# Fitting a two-helix minibinder to a NifU-like protein

The surface this binder covers is a helical face, rich in arginine and isoleucine, that runs into a cluster of cysteine-bearing loops. It belongs to a NifU-like protein from Mycoplasmatota, and the sequence shown may be just one domain. The binder has 66 residues and lays two helices across the site.

Target sequence: MNYSNALIRRQIIIDYYQNPKNFIKEPISDPNYKVIKTKSDSCADQFDLYLLIKDDLLVDLKFSGSGCIISQTTFDFLSKYLINKKLDEVKKLLSAYLEFIFKDVKNPLLAEEFDIFSSVHMQSNRIICATINAKALNEYLTKE

Starting binder: SREEREEIAERIYNAFLDFSYDFMHALKRATPDTPEGRELRERANNEFADILRRLIEILEAFVDAN

A model of the two together, with the target as the first chain:
């Protein structure tokens, strides 16, 4: 599938937004989940990230809150590739993703499907939305 | 040409995303962090998603026309 095709990109983005996989309506109250709060004055987004980590493995990743189409969709898409990875690999994937969003730099670590977001780097407000959750997660994991 | 129509379609698509972003930014600043304010922001996002899906269908028809 040609993920650089504009029609394909547009359809995938709206499909993920309307049918999310790891975006949840209700907070997780399970105390085994670590909670990261995100907030940005530059974006309408306000999310909580829920991480379940066991034996250095990211067993589960969920998020809730409200935000724009881009912030919800990009993180929901990204989370599919982060779950069930060791934290060192998660950090490498996050760094590759952030570089891709900021500079459109391809990386073998990223699946071809990430090309649906290849035009985001051209718009500063979309960069902010596409990175708010990934930056928060990366900062949390890097402090460990 | 199809290429020209696709360029126009991409500009319209991006203009809508820019509008929805600016609207949500303004709405966040104008509404409190209460259940009511969060509900209004969620409604706005859901309405934008519905409009975007219809817009994508229109843009597809435009690109495929003539």
């Amino acid at each position: 599938m040609n993920y650089s095709n504009a029609l394909i990109r547009r359809q995938i983005i709206i499909d993920y937004y309307q049918n999310p996989k790891n975006f949840i309506k209700e907070p997780i109250s399970d105390p085994n989940y670590k909670v990261i709060k995100t907030k940005s004055d530059s974006c309408a987004d306000q999310f909580d990230l829920y991480l379940l980590i066991k034996d250095d493995l990211l067993v589960d990743l969920k998020f809730s809150g409200s935000g724009c189409i881009i912030s919800q969709t990009t993180f929901d898409f990204l989370s599919k590739y982060l779950i069930n990875k060791k934290l060192d690999e998660v950090k490498k994937l996050l760094s590759a993703y952030l570089e891709f969003i900021f500079k459109d730099v391809k990386n073998p670590l990223l699946a071809e499907e990430f090309d649906i977001f290849s035009s985001v780097h051209m718009q500063s407000n979309r960069i902010i939305c596409a990175t708010i959750n990934a930056k928060a997660l990366n900062e949390y994991l890097t402090k460990e | 040409s199809r290429e020209e129509r696709e360029e126009i379609a991409e500009r319209i698509y991006n203009a809508f995303l820019d509008f929805s972003y600016d609207f949500m930014h303004a709405l966040k600043r104008a509404t409190p962090d209460t259940p009511e304010g969060r509900e209004l922001r969620e409604r706005a996002n859901n309405e934008f998603a519905d409009i975007l899906r219809r817009l994508i269908e229109i843009l597809e028809a435009f690109v495929d026309a003539n």

All structures and binding effects here are computed, and none is an experimental observation. Each design puts substitutions into the current lead, meaning the best binder so far, and is compared with it. Residues belong to the binder unless identified as the target's.

## The target's loops

K28L/N46E changes both helices. K28, in helix 1, rests against the target's A44, while N46, in helix 2, has no lasting contact. The pair is predicted to strengthen binding and becomes the current lead. L28 lies against the target's A44 and S66, and E46 grazes its Y17 and K25. Leucine may cover the loops better, and glutamate may benefit from the nearby lysine, but their contributions cannot be separated here.

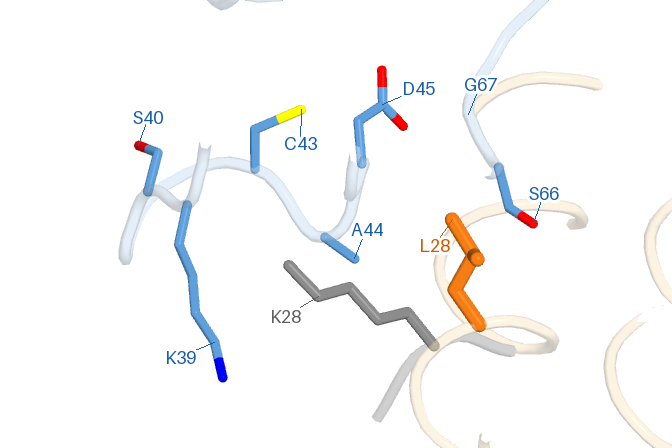
K28L beside the target's A44 and S66, with the old side chain gray, the new one orange and target residues blue. Here and below, any dashes link polar atoms that lie close in one sampled model; the text goes by what most predictions agree on, which may be fewer bonds.

In Y13F/L28K/R29L/E60D, the outgoing residues touch the target's R10 (Y13), A44 and S66 (L28), A44 (R29) and L7 (E60). This variant is modelled as about equally effective, so the current lead stays. F13 keeps its contact, K28 hydrogen-bonds to the target's Q46, L29 loses touch, and D60 adds a salt bridge to the target's R10. Gains and losses may cancel.

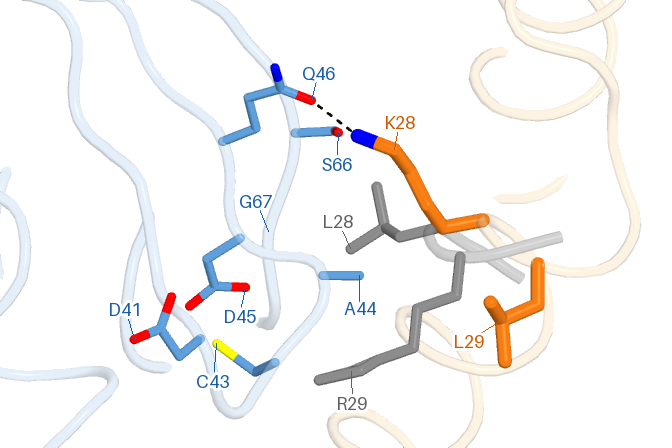
L28K and R29L near the target's A44, Q46 and S66.

S20D replaces a helix 1 serine that has no steady partner. Predicted recognition of the target improves, and D20 is carried forward. It sits against the target's C68 and I69 and hydrogen-bonds to the I69 backbone. A carboxylate is a good acceptor for an exposed backbone NH, which probably helps anchor this loop.

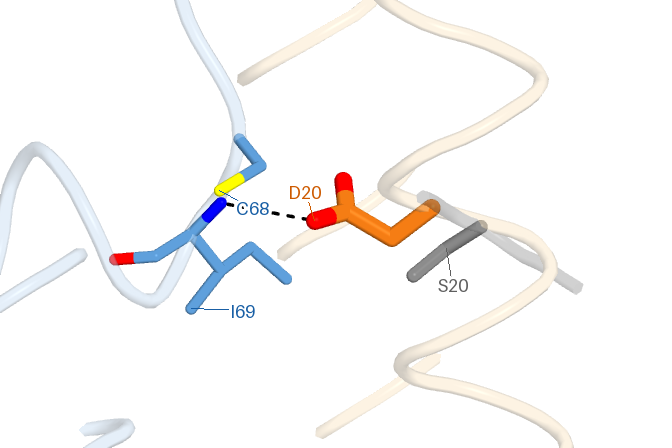
S20D next to the target's C68 and I69.

## The target's first helix

I56L alters a helix 2 residue lying against the target's R10 and I14. Computed binding is essentially preserved, and the current lead keeps isoleucine. Leucine touches the same residues, suggesting that this patch accepts either branching pattern.

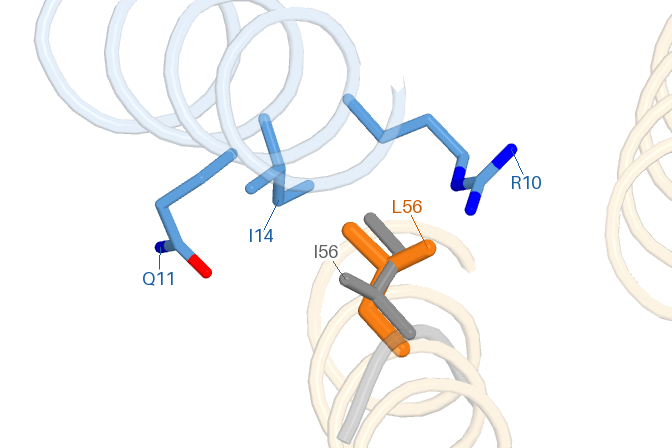
I56L by the target's R10, Q11 and I14.

E10I removes a helix 1 glutamate that forms salt bridges with the target's R9 and R10. Predicted binding drops sharply, and the substitution is discarded. The complex has no reliable modelled arrangement, so new contacts cannot be described. The likely problem is that isoleucine offers the arginines no countercharge.

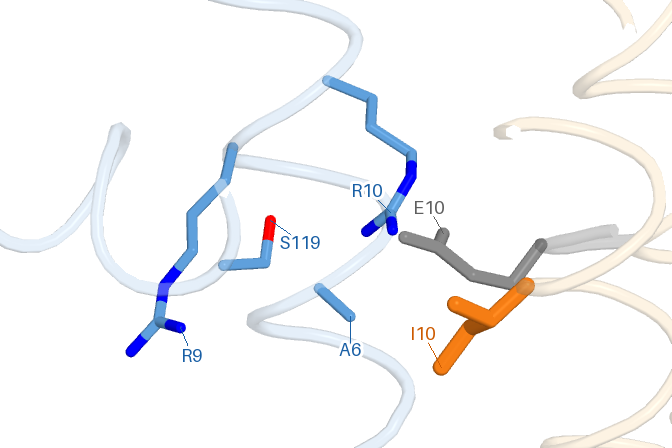
E10I with the target's A6, R9 and R10.

E6H/R53L takes out charges on both helices. E6 pairs with the target's R10, while R53 pairs with its D15, hydrogen-bonds to Q18 and lies along I14. The expected effect is much weaker binding, so neither is kept. H6 only brushes the target's L7 and R10, and L53 retains just nonpolar contact with its I14 and Q18. Losing either salt bridge could be responsible.

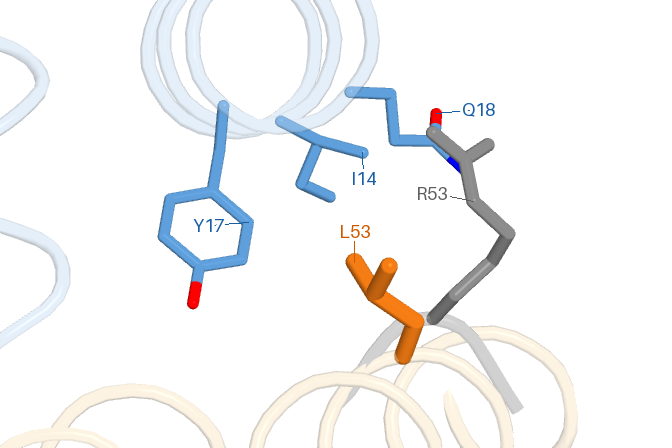
R53L near the target's I14, Y17 and Q18, with the old binder superimposed on the new pose.

## In and around the cysteine-bearing loops

M24L changes the helix 1 methionine covering the target's G67 and C68. The variant is a weaker predicted binder, and methionine stays. Leucine reaches the same residues, but helix 2 loses hydrogen bonds to the target's S66 and Y17. A flexible, unbranched chain may fit this loop best.

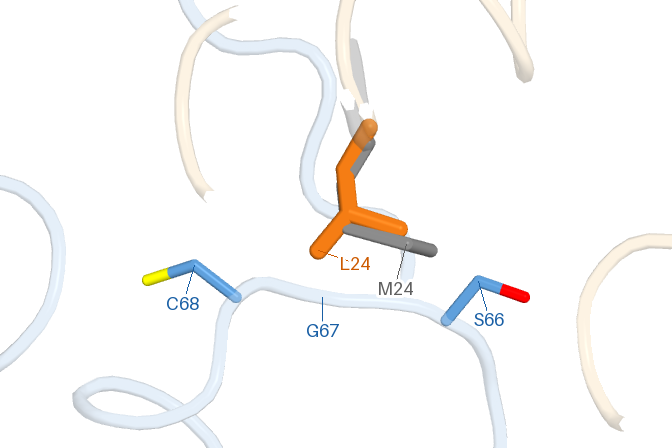
M24L over the target's S66, G67 and C68.

M24Y/I56E replaces that methionine together with I56, which contacts the target's R10 and I14. Modelled recognition is poorer, and the current lead stands. Y24 extends to the target's S66 and E56 forms a salt bridge with its R10, but R53 loses its pairing with the target's D15. A bulky ring at the loop or a charge beside the target's I14 could be the cost.

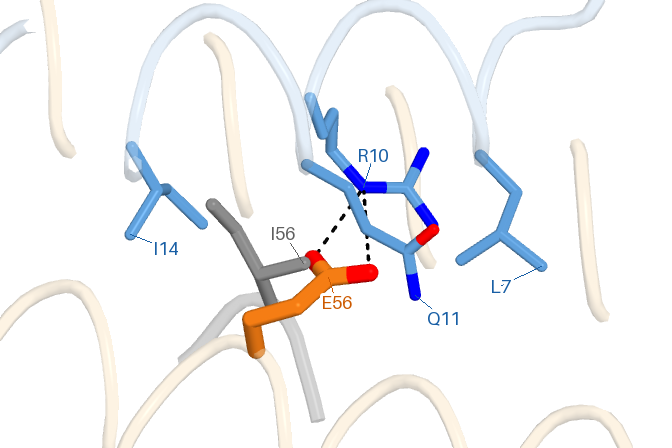
I56E among the target's L7, R10, Q11 and I14.

Y21A/R53N shortens side chains on both helices. Y21 hydrogen-bonds to the target's S42 backbone and touches its N125 and C129, while R53 engages its I14, D15 and Q18. Binding is predicted to be impaired, so both are dropped. A21 reaches only the target's C68, and N53 keeps only a hydrogen bond to its Q18. Either loss of reach could explain the decline.

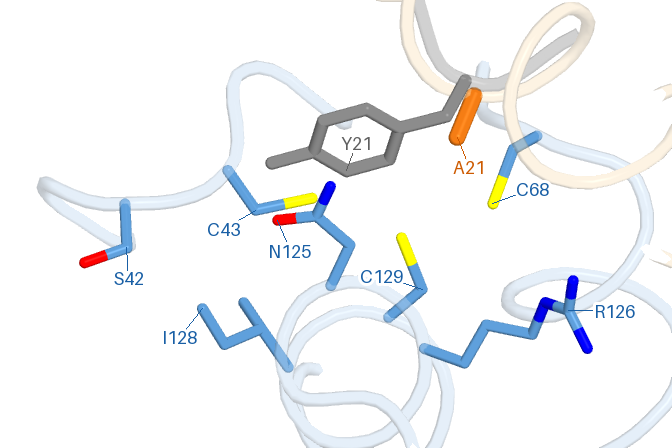
Y21A amid the target's S42, C68, N125 and C129.

R41S trims a helix 2 arginine that hydrogen-bonds to the target's S66. Computed binding shows no clear shift, and arginine remains. Serine hardly reaches that residue, so the hydrogen bond seems dispensable.

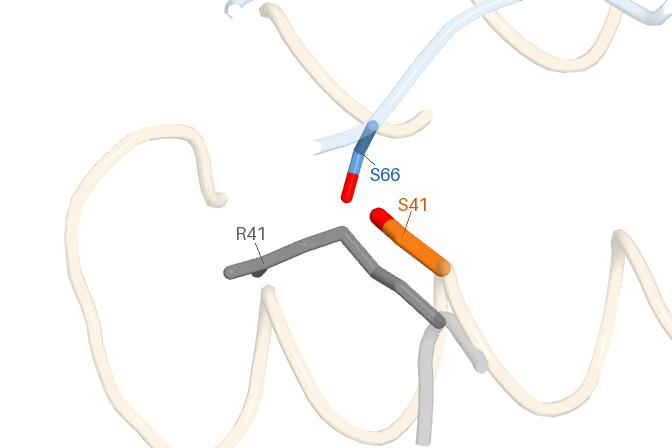
R41S near the target's S66.

F16L changes a helix 1 residue that only skims the target's I69. It leaves predicted binding about as it is and is not adopted. Leucine has no lasting contact, while F48 now meets the target's I69, perhaps covering what little is lost.

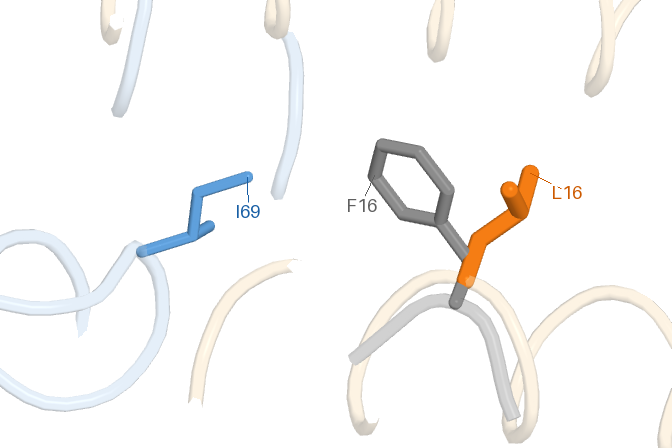
F16L beside the target's I69.

E10D/Y21H/E42L/F48L spans the interface. E10 pairs with the target's R9 and R10, Y21 meets its S42, N125 and C129, E42 grazes its K25, and F48 has no steady contact. This variant is a stronger predicted binder, and all four substitutions enter the current lead.

D10 retains the salt bridge to the target's R10, H21 lightly touches its C68, N125 and C129, and L42 settles against its F23 and K25. L48 makes no steady contact, while the unchanged N14 regains hydrogen bonds to the target's R126. The new hydrophobic contact at L42 is a plausible contributor, but no design isolates it.

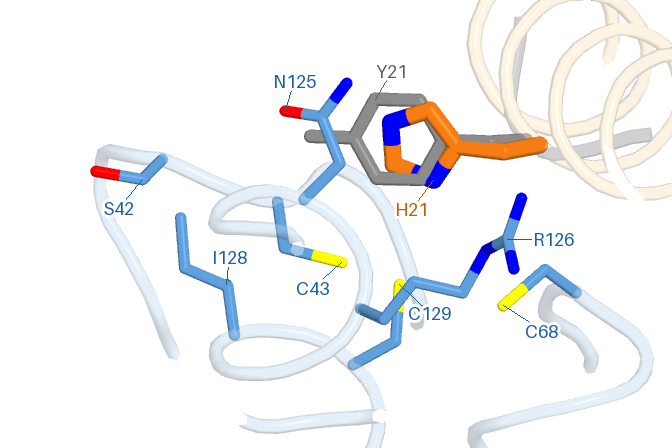
Y21H with the target's S42, C68, N125 and C129.

## The helical face and its rim

Y13F removes the hydroxyl from a helix 1 ring lying against the target's R10. Modelled recognition is about equal, so tyrosine stays. Phenylalanine keeps that contact and adds the target's I13, suggesting the hydroxyl matters little.

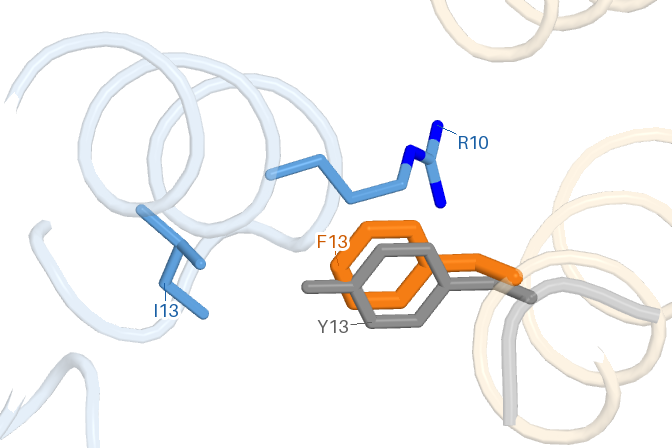
Y13F against the target's R10 and I13.

Y13Q replaces the same ring, again at the target's R10, with an amide. Expected binding is impaired, and the design is set aside. Glutamine still touches the arginine. Since phenylalanine is tolerated, a broad aromatic surface is probably what suits this spot.

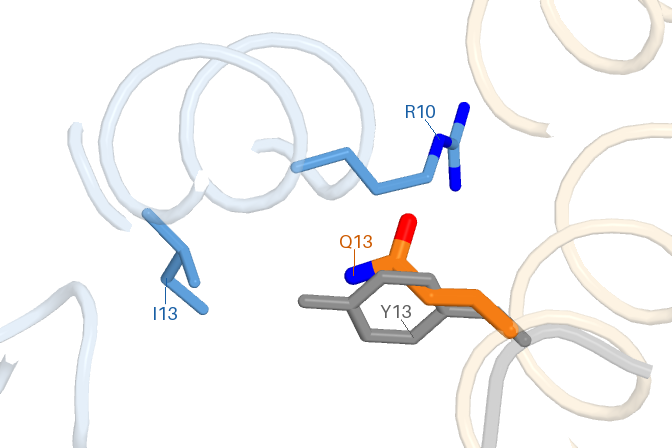
Y13Q alongside the target's R10 and I13.

In N14P/D20E/H25N/L52Y, the original residues contact the target's R126 (N14), C68 and I69 (D20), C43 and A44 (H25), and I14 (L52). Predicted binding falls steeply, and nothing is kept. E20 and Y52 preserve their contacts, and N25 hydrogen-bonds to the target's A44 backbone. P14 loses the bonds to the target's R126 and only grazes its Q123. Proline also disrupts helices, making it the main suspect, though the others are not cleared.

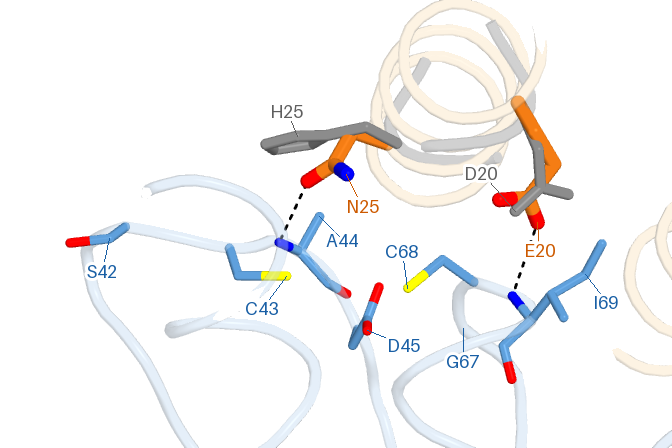
H25N and D20E near the target's C43, A44, C68 and I69.

D18Q/A49I alters D18, which pairs with the target's R126, and A49, which sits against its Y17 and Q18. The pair is computed to weaken binding and is dropped. The new glutamine hydrogen-bonds to the target's N125 instead, and I49 contacts its I14 and Y17. R53 also loses its salt bridge to the target's D15. The missing charge or crowding by isoleucine could account for the result.

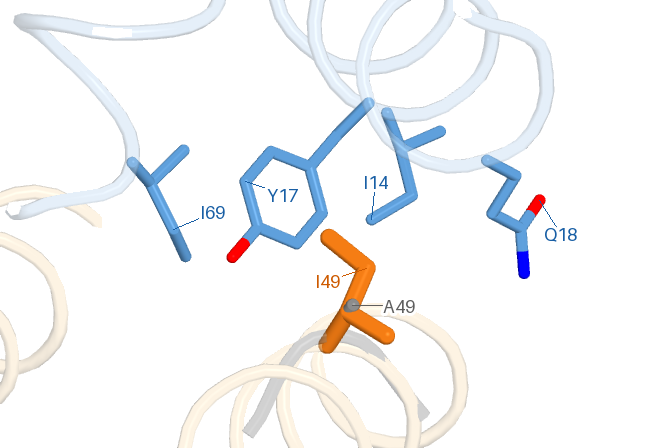
A49I facing the target's I14, Y17 and Q18.

L52G removes a helix 2 side chain that rests on the target's I14. The variant is predicted to bind more strongly and becomes the current lead. Glycine scarcely touches that isoleucine, but D20 gains a hydrogen bond to the target's Y17, and L17 meets its I69. Glycine usually destabilizes a helix, so the benefit may come from room for neighbouring residues to settle.

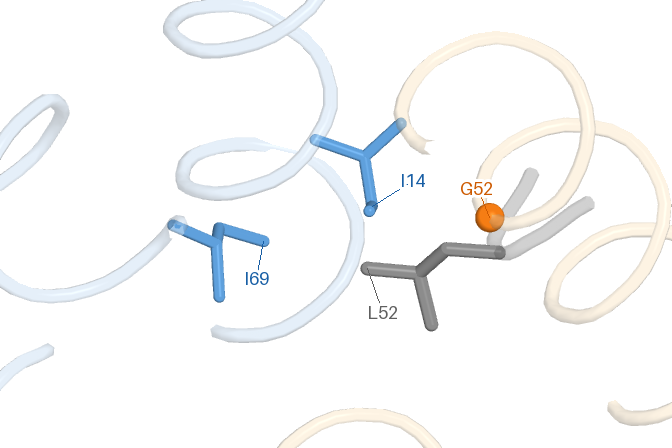
L52G near the target's I14 and I69.

E46Y replaces the glutamate that now forms a salt bridge with the target's K25. Modelled recognition is far poorer, and glutamate stays. Tyrosine finds no steady partner, and L42 loses contact with the same lysine. The charge pair probably secures this edge, which hints that N46E contributed earlier.

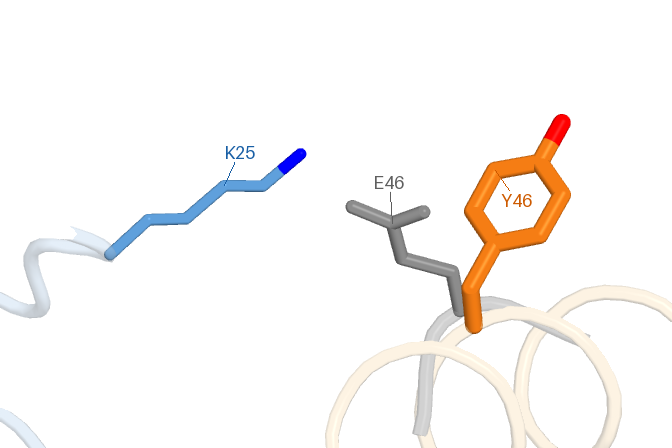
E46Y by the target's K25.

N14W swaps out the asparagine that hydrogen-bonds to the target's R126. Predicted binding is severely impaired, and the substitution is rejected. Tryptophan touches the target's I13, S119, V120 and R126, but the hydrogen bonds disappear, as do L17's contact with that arginine and D20's with the target's Y17. The large ring probably displaces a better arrangement despite touching more surface.

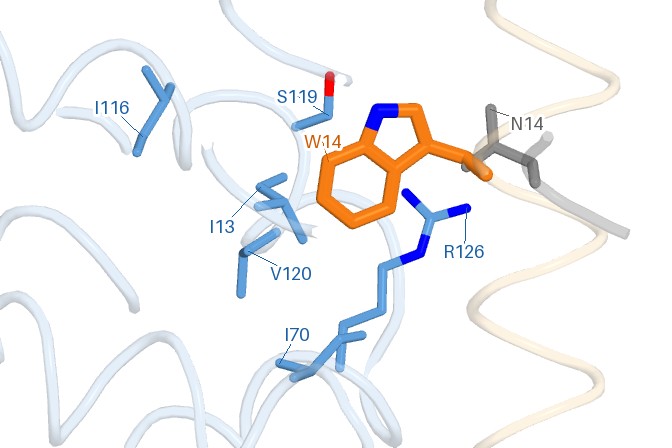
N14W among the target's I13, S119, V120 and R126.

## The whole interface

The best design overall is the L52G lead, carrying E10D/S20D/Y21H/K28L/E42L/N46E/F48L/L52G. It is predicted to bind far better than the starting binder, with a confidently modelled interface.

Final binder: SREEREEIADRIYNAFLDFDHDFMHALLRATPDTPEGRELRLRANEELADIGRRLIEILEAFVDAN

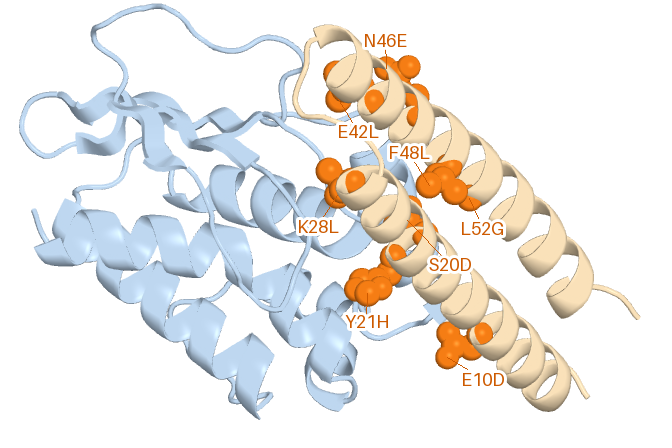
The final complex, with the target pale blue, the binder pale orange and side chains that differ from the start as orange spheres.

The predictions favor a binder that meets this target's charges with opposite ones. The clearest cases are an acid at binder position 10 for the target's R10 and glutamate at 46 for its K25. E6, D18 and R53, facing the target's R10, R126 and D15, also look worth keeping, although they are only changed in combinations.

Between those charges, the models favor asparagine at 14 for the target's R126, aspartate at 20 for its I69 backbone, an aromatic ring at 13 and methionine at 24. Isoleucine or leucine serves at 56, and glycine beats leucine at 52. Leucines at 28 and 42 and histidine at 21 have support only in combination, while positions 16 and 41 tolerate the smaller residues tried.

What the predictions disfavor is trading a salt bridge for an uncharged side chain, removing the ring at 13, or putting tryptophan, and probably proline, at 14.